A binder for this site on a Salmonella MafI family immunity protein faced a mixed chemical problem. The largely helical surface interleaves carboxylates, which are costly to bury without a partner, with leucines and aromatic rings, which favor nonpolar cover.

Target: MDAHILEACTEEVKHILFEEYHFKSIEELWERSLDEEFLAELYQQFKFITEKYGVNGDELDSILDTL

Starting antibody Fv: VH: QVQLQQSGAEVKKPGSSVKVSCKASGGTFSRGGMSWVRQAPGQGLEWMGGIFRLIGRTNYAQKFQGRVTITADESTSTAYMELSSLRSEDTAVYYCAQRDRGSQALAYWGKGTLVTVSS VL: SYVLTQPPSASGTPGQRVAISCSGSNSDLREFFIHWYQQLPGAAPKLLIYSNNKRPSGVPDRFSGSNSGTSASLAISRLQSEDEADYYCAAFRVFRFTYVFGGGTKVTVL

Modelled complex:
Amino acid sequence: MDAHILEACTEEVKHILFEEYHFKSIEELWERSLDEEFLAELYQQFKFITEKYGVNGDELDSILDTL
Amino acid sequence: QVQLQQSGAEVKKPGSSVKVSCKASGGTFSRGGMSWVRQAPGQGLEWMGGIFRLIGRTNYAQKFQGRVTITADESTSTAYMELSSLRSEDTAVYYCAQRDRGSQALAYWGKGTLVTVSS
Amino acid sequence: SYVLTQPPSASGTPGQRVAISCSGSNSDLREFFIHWYQQLPGAAPKLLIYSNNKRPSGVPDRFSGSNSGTSASLAISRLQSEDEADYYCAAFRVFRFTYVFGGGTKVTVL
């Protein structure tokens, strides 16, 4: 994956999490994401990002894990 | 009360495969999915993989990637773990455990299935 | 992959407090929620503590857990002979969908 694509995708993911969902910290996100129903919703919200950037599921998982 | 009933003990030769079943009963079937954990004699617990049903994913520990397949049949409330290319170090008790989808803890455990790999 | 380290053994006399540590490969547990499992001799493991410090229904309040962000701990207060077992910490990594278990701690009641 192109480094510019990875960076742009990561910034859009951060925007959704911290600007739209209003998480105040990465620790809050981790705790909320233990709930599998929320986690499933979260991955649905990111479907448009994976399509927009051509990012596969493993790449999305890596982005979420490195936040 | 959820009960997990595992298939019986097996003796296998090196190079073969084993498929262990785990049936959930008690009138309740968790949508969180089943995980598999093994324990070699005198050794600790080792997570092999699990199903994350609401997300539609099955994930495996790196050590077992390529040798393990975990599946489920919802119509029979039964999960399966198949381990291929067996070696003597695969001799272990294989547990299924039902994952709590709110905490991801392994909340309910089967009694284990002994798989012995010997020539 | 990520490794959780526990002391191989711990001991105490009845009535004492025993604590078991659980530390990660890089001494960083901030992204993990630690679960603890008790395994009595010959038995399947049983969930004892989940999400760092929460007790399932039916687990006595003499069992408690914590996660400082650099180390996790299980404490057994008012130690009893039936507490003689192996204890495992485990971590779930939410965006990797993986568990890892610690090596286990054998608790002996003297």
């Amino acid at each position: 994956m192109d480094a510019h694509i990875l960076e742009a995708c990561t910034e859009e993911v951060k925007h959704i999490l911290f600007e739209e969902y209003h998480f105040k910290s990465i620790e809050e996100l981790w705790e909320r994401s233990l709930d599998e129903e929320f986690l499933a919703e979260l991955y649905q919200q990111f479907k448009f990002i994976t399509e927009k950037y051509g990012v596969n599921g493993d790449e999305l998982d890596s982005i979420l894990d490195t936040l | 009360q959820v009960q997990l009933q595992q298939s019986g003990a097996e003796v296998k030769k090196p190079g073969s495969s084993v498929k262990v079943s785990c049936k959930a009963s008690g009138g309740t079937f968790s949508r969180g999915g089943m995980s598999w954990v093994r324990q070699a004699p005198g050794q600790g617990l080792e997570w092999m993989g699990g199903i994350f049903r609401l997300i539609g994913r099955t994930n495996y520990a790196q050590k077992f990637q390529g040798r393990v397949t975990i599946t489920a049949d919802e119509s029979t409330s039964t999960a399966y773990m198949e381990l291929s290319s067996l070696r003597s170090e695969d001799t272990a008790v294989y547990y299924c455990a039902q994952r709590d989808r709110g905490s991801q803890a392994l909340a309910y455990w089967g009694k284990g299935t002994l798989v012995t790999v010997s020539s | 992959s990520y490794v959780l380290t526990q002391p191989p053994s711990a001991s105490g006399t009845p009535g004492q407090r025993v604590a078991i540590s659980c530390s990660g490969s890089n001494s960083d547990l901030r992204e993990f929620f630690i679960h603890w499992y008790q395994q009595l001799p010959g038995a399947a493991p049983k969930l004892l503590i989940y999400s760092n410090n929460k007790r399932p229904s039916g687990v006595p309040d003499r069992f408690s857990g914590s996660n400082s962000g650099t180390s996790a701990s299980l404490a057994i207060s008012r130690l009893q002979s039936e507490d003689e077992a192996d204890y495992y910490c485990a971590a779930f990594r939410v965006f990797r969908f993986t568990y890892v278990f610690g090596g286990g701690t054998k608790v002996t009641v003297l």

All structures and effects here came from computational prediction, and none was measured. H: and L: mark the binder's heavy and light chains, each numbered sequentially, and unprefixed residues belong to the target.

The first mutant was L:F33Y+L:F97Q. L:F33 in CDR-L1 had packed on W30, E31 and L34, and L:F97 in CDR-L3 on L39 and Y43. For this pair, the model expected binding to rise, and it became the current lead. L:Y33 stayed against W30 and L34 while hydrogen bonding to the side chain and backbone of E31, so a ring with a hydroxyl plausibly suited this partly polar patch. L:Q97 only grazed its neighbors, and H:I55 and H:R57 gained contact with Y43.

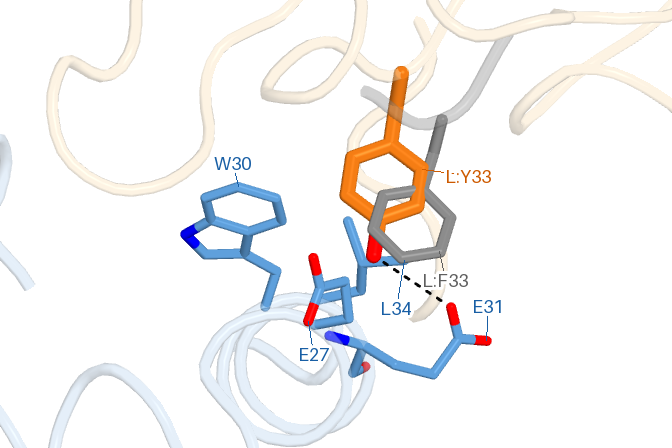
L:F33Y beside E27, W30, E31 and L34, with the old side chain gray, the new one orange and target residues blue. Here and below, any dashes link polar atoms that lie close in one sampled model; the text follows the consensus of the predictions, so the two can differ.

H:R99K+L:R93G changed two salt-bridging arginines, H:R99 in CDR-H3 at E36 and L:R93 in CDR-L3 at D65. With these introduced, predicted affinity fell sharply. No reliable pose emerged. Lysine retains a charge, whereas glycine removes it and loosens the backbone, making L:R93G the likelier cause.

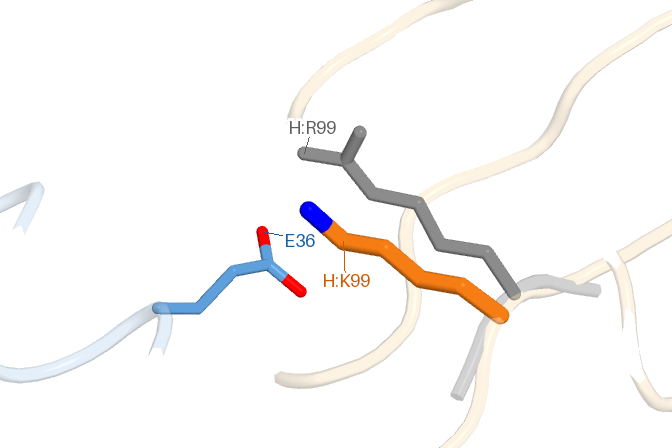
H:R99K near E36, with the mutant overlaid on the earlier pose.

L:R93N+L:Q97I replaced the same D65 partner and the glutamine that skimmed L39 and Y43. Introducing them greatly lowered predicted affinity, and the binder could not be placed with confidence. Asparagine lacks arginine's reach and charge, though the isoleucine may have contributed too.

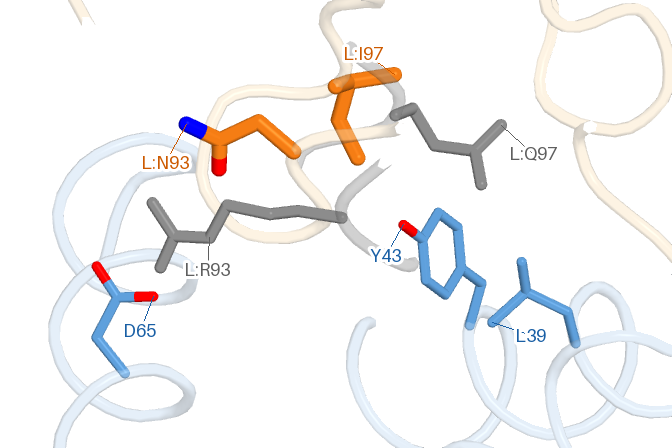
L:Q97I and L:R93N near L39, Y43 and D65, overlaid on the earlier pose.

H:R99N+H:S103D altered CDR-H3, where H:R99 paired with E36 and H:S103 brushed L34. Introduced into this binder, the pair was a major setback for predicted binding, again without a dependable pose. Adding a carboxylate near an acidic surface while removing a positive charge may have caused repulsion.

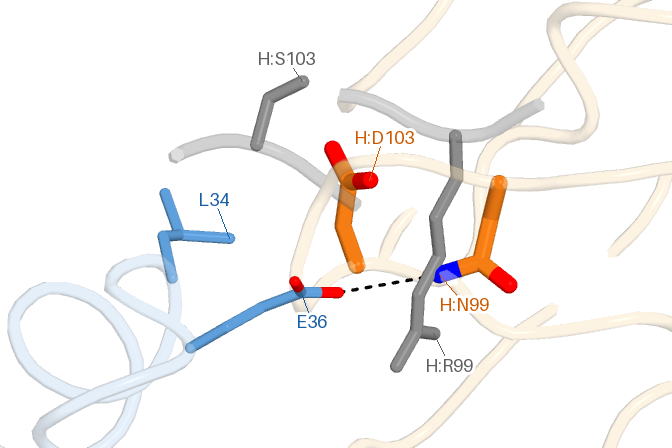
H:R99N and H:S103D near L34 and E36.

In H:I55M+L:R96K, the CDR-H2 isoleucine had packed on L39, A40 and Y43, and the CDR-L3 arginine had bridged D61 and D65. The model expected binding to fall steeply. The pose shifted, H:M55 found no stable contact, and L:K96 traded the salt bridges for hydrogen bonds to D58, S62 and D65. Lysine may have spanned the aspartates less well than a broad guanidinium, and flexible methionine may have seated less firmly than isoleucine.

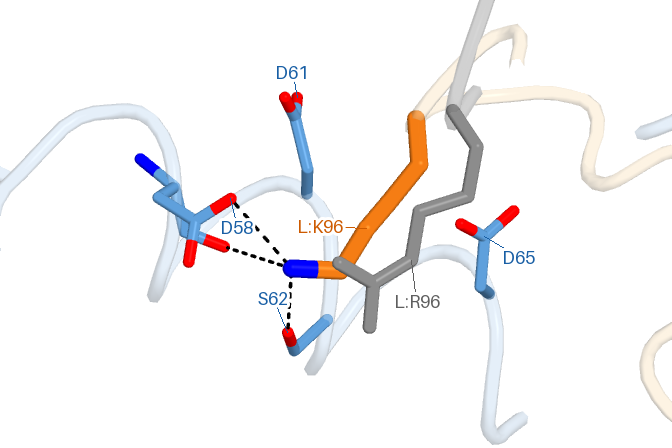
L:R96K with D58, D61, S62 and D65.

H:G102N+L:E31K changed a CDR-H3 glycine at the fringe of L34 and D35, and a CDR-L1 glutamate that lay on W30 close to the like-charged D65. With both introduced, predicted affinity rose, and this mutant became the current lead. L:K31 kept the W30 packing and hydrogen bonded to the D65 backbone, while H:N102 remained peripheral. Relief of charge repulsion was the likeliest reason, although neither mutation was tried alone.

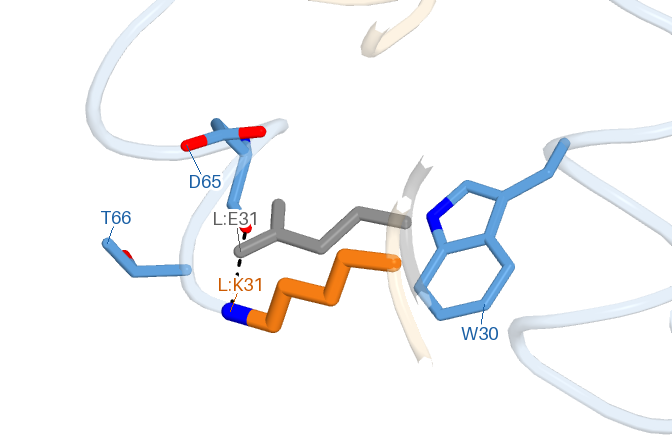
L:E31K with W30, D65 and T66.

L:K31R+L:R96Y replaced that new lysine on W30 and D65, along with the arginine that packed and paired with D65. Introducing them cut predicted affinity severely and left no credible pose. Position L:31 stayed positive, so suspicion fell more on tyrosine, which could not offset the aspartate's charge.

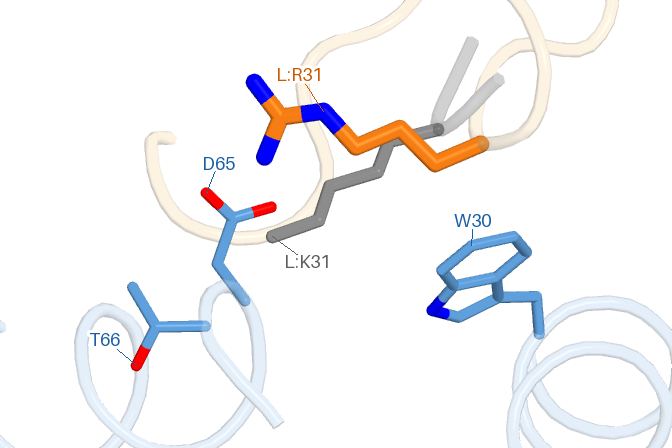
L:K31R near W30, D65 and T66, overlaid on the earlier pose.

H:F52A+L:F92I removed rings from CDR-H2 and CDR-L3 that only just reached E36 and L34, respectively. The pair was a large setback for modelled binding. H:A52 remained marginal, L:I92 had no lasting contact, and L:Y33 lost its bond to the E31 side chain. Direct contacts explained little here, and the rings may have supported the loops.

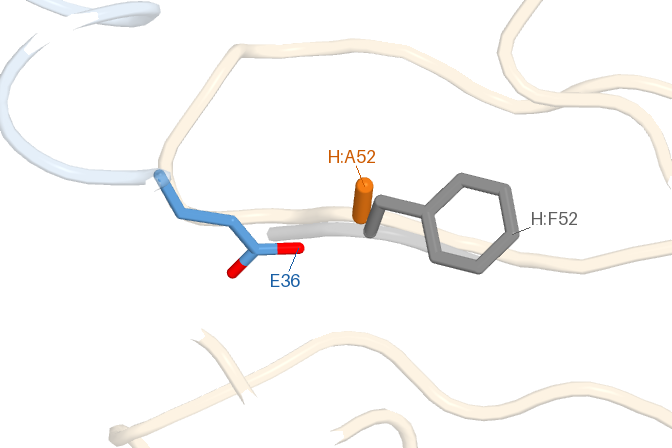
H:F52A beside E36.

H:R99K+H:R101Y exchanged the CDR-H3 arginines paired with E36 and E37, respectively. H:R101 had also packed on both glutamates and bonded backbone to backbone with E36. The model expected binding to hold about level, and the current lead stayed. H:K99 kept the E36 salt bridge, while H:Y101 packed on both glutamates and hydrogen bonded to E37, perhaps compensating for the lost charge. This tolerance of lysine pointed further toward L:R93G as the cause of the earlier drop.

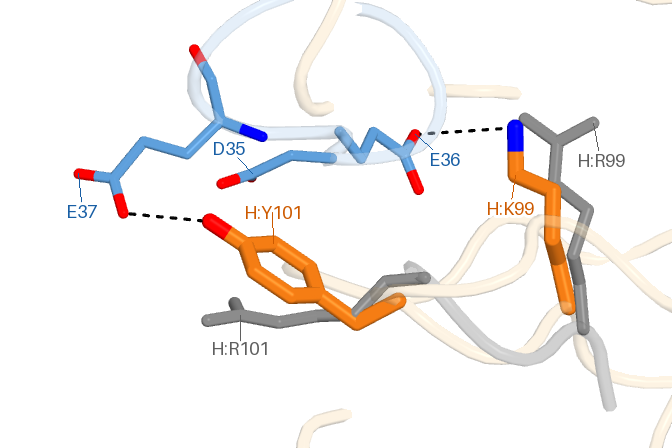
H:R101Y and H:R99K with D35, E36 and E37.

H:R57M+H:R101K replaced the CDR-H2 arginine that rested on Y43 and paired with D61, and the arginine paired with E37. With these introduced, predicted affinity dropped heavily. H:M57 kept the Y43 packing and H:K101 the backbone bond to E36, but both salt bridges vanished, as did that of H:R99. Since H:101 had tolerated a neutral residue, losing the charge at H:57 may have mattered more.

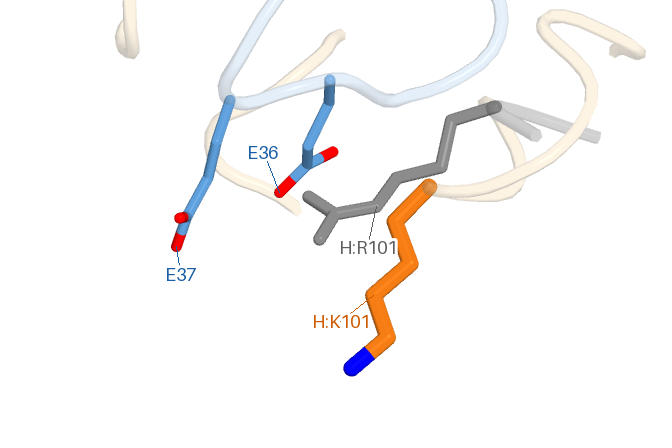
H:R101K with E36 and E37.

H:R99S+L:F95L shortened the E36 partner and a CDR-L3 phenylalanine that lay among L29, W30, S33, L39, L42, L64 and D65. Introducing them raised predicted affinity, and the mutant became the current lead. H:S99 made no persistent contact, so its former salt bridge was dispensable here. L:L95 packed on W30, L64 and L67, and its backbone hydrogen bonded to Y43. L:R93 gained bonds to the L64 and L67 backbones, suggesting that the smaller leucine let the loop settle better.

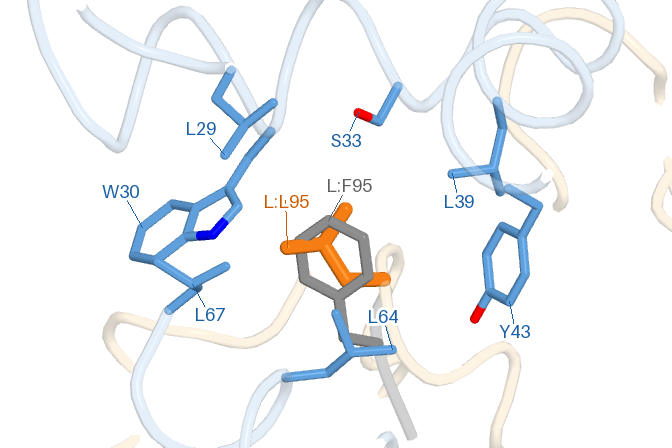
L:F95L among L29, W30, S33, L39, Y43, L64 and L67.

H:L54V+L:L95F trimmed a CDR-H2 leucine lying on E36 and E37 and restored the ring in place of the leucine on W30, L64 and L67. The combination was a severe setback for predicted binding. H:V54 kept the same partners, and L:F95 returned to L29, S33 and L39, but the backbone bonds of L:95, L:R93 and H:R101 were lost. This fitted a preference for leucine at L:95, without clearing the valine.

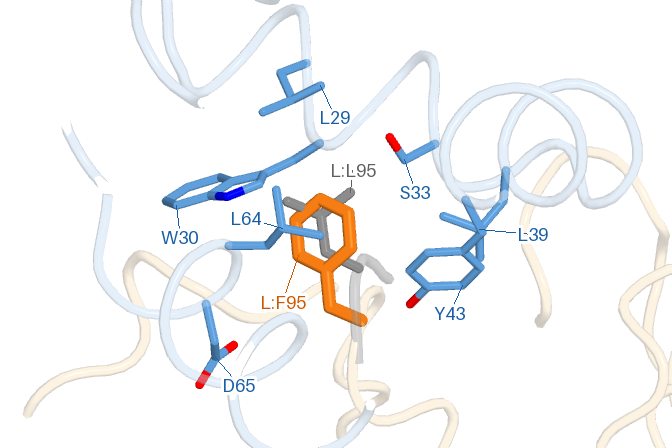
L:L95F among L29, W30, S33, L39, Y43, L64 and D65.

H:I55M+H:R101H changed the isoleucine covering E36, L39, A40 and Y43, and an arginine now attached only by its backbone bond to E36. The model expected binding to fall a long way. H:H101 preserved that bond and packed on E36, whereas H:M55 reached only L39 and A40. Poorer coverage by the unbranched side chain was a plausible cause.

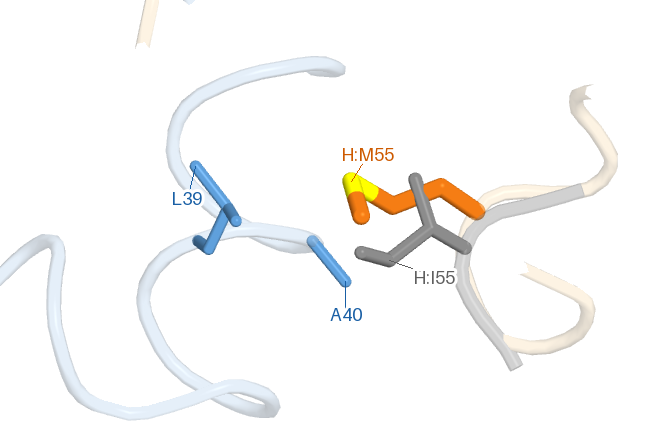
H:I55M near L39 and A40, with the old binder overlaid on the new pose.

H:I55L+L:F92V changed the same isoleucine and the ring at the edge of L34. With these introduced, predicted affinity fell, though less drastically. H:L55 held L39, A40 and Y43 but not E36, and L:V92 had no consistent contact. H:Q104, L:Y33 and L:R93 each lost a bond to the target backbone, perhaps because the smaller L:92 supported nearby loops less well.

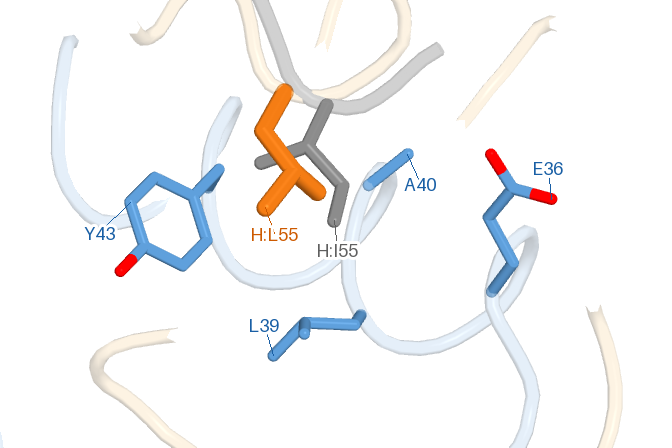
H:I55L with E36, L39, A40 and Y43.

L:R93S+L:L95I replaced the arginine that paired with D65 and bonded to the L64 and L67 backbones, and the leucine on W30, L64 and L67. Introducing them lowered predicted affinity greatly. L:S93 lost steady contact, L:I95 lay instead against F46, G57, D61 and L64, and H:R57 lost its D61 salt bridge. New salt bridges from L:K31 did not compensate. Serine's short reach or isoleucine's branching may have dislodged the loop.

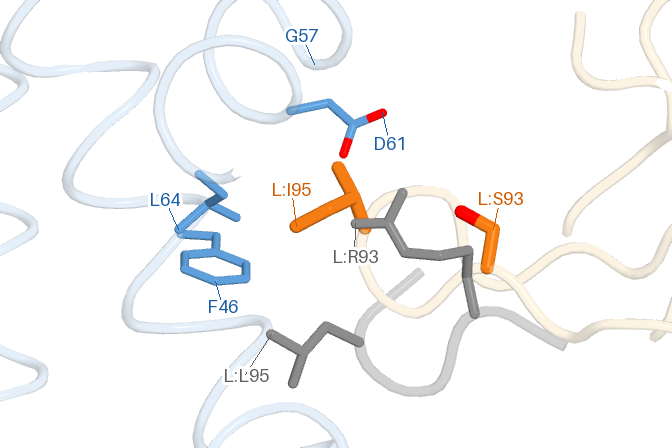
L:L95I and L:R93S near F46, G57, D61 and L64, with the old binder overlaid on the new pose.

The best design overall carried H:R99S+H:G102N+L:E31K+L:F33Y+L:F95L+L:F97Q. It had a confidently modelled interface and was predicted to bind far better than the start.

Final Fv: VH: QVQLQQSGAEVKKPGSSVKVSCKASGGTFSRGGMSWVRQAPGQGLEWMGGIFRLIGRTNYAQKFQGRVTITADESTSTAYMELSSLRSEDTAVYYCAQSDRNSQALAYWGKGTLVTVSS VL: SYVLTQPPSASGTPGQRVAISCSGSNSDLRKFYIHWYQQLPGAAPKLLIYSNNKRPSGVPDRFSGSNSGTSASLAISRLQSEDEADYYCAAFRVLRQTYVFGGGTKVTVL

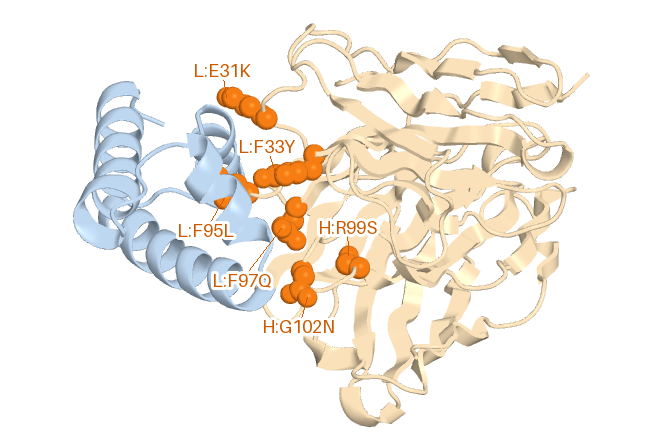
The whole final complex, with the target pale blue, the binder pale orange and the mutated side chains as orange spheres.

With the caveat that every mutation came in a pair, the predictions favored positive charge around D61 and D65: arginine at H:57, L:93 and L:96, and lysine rather than glutamate at L:31. For the nonpolar patches they favored leucine at L:95 against W30, L64 and L67, isoleucine at H:55 over L39, A40 and Y43, and tyrosine at L:33, covering W30 and L34 while bonding to E31. Charge mattered less near E36 and E37, where the best design relied on packing by H:L54 and a backbone bond from H:R101. The predictions argued against adding acidic residues, replacing the arginines facing D61 and D65, placing methionine at H:55, or shrinking the lightly contacting rings at H:52 and L:92.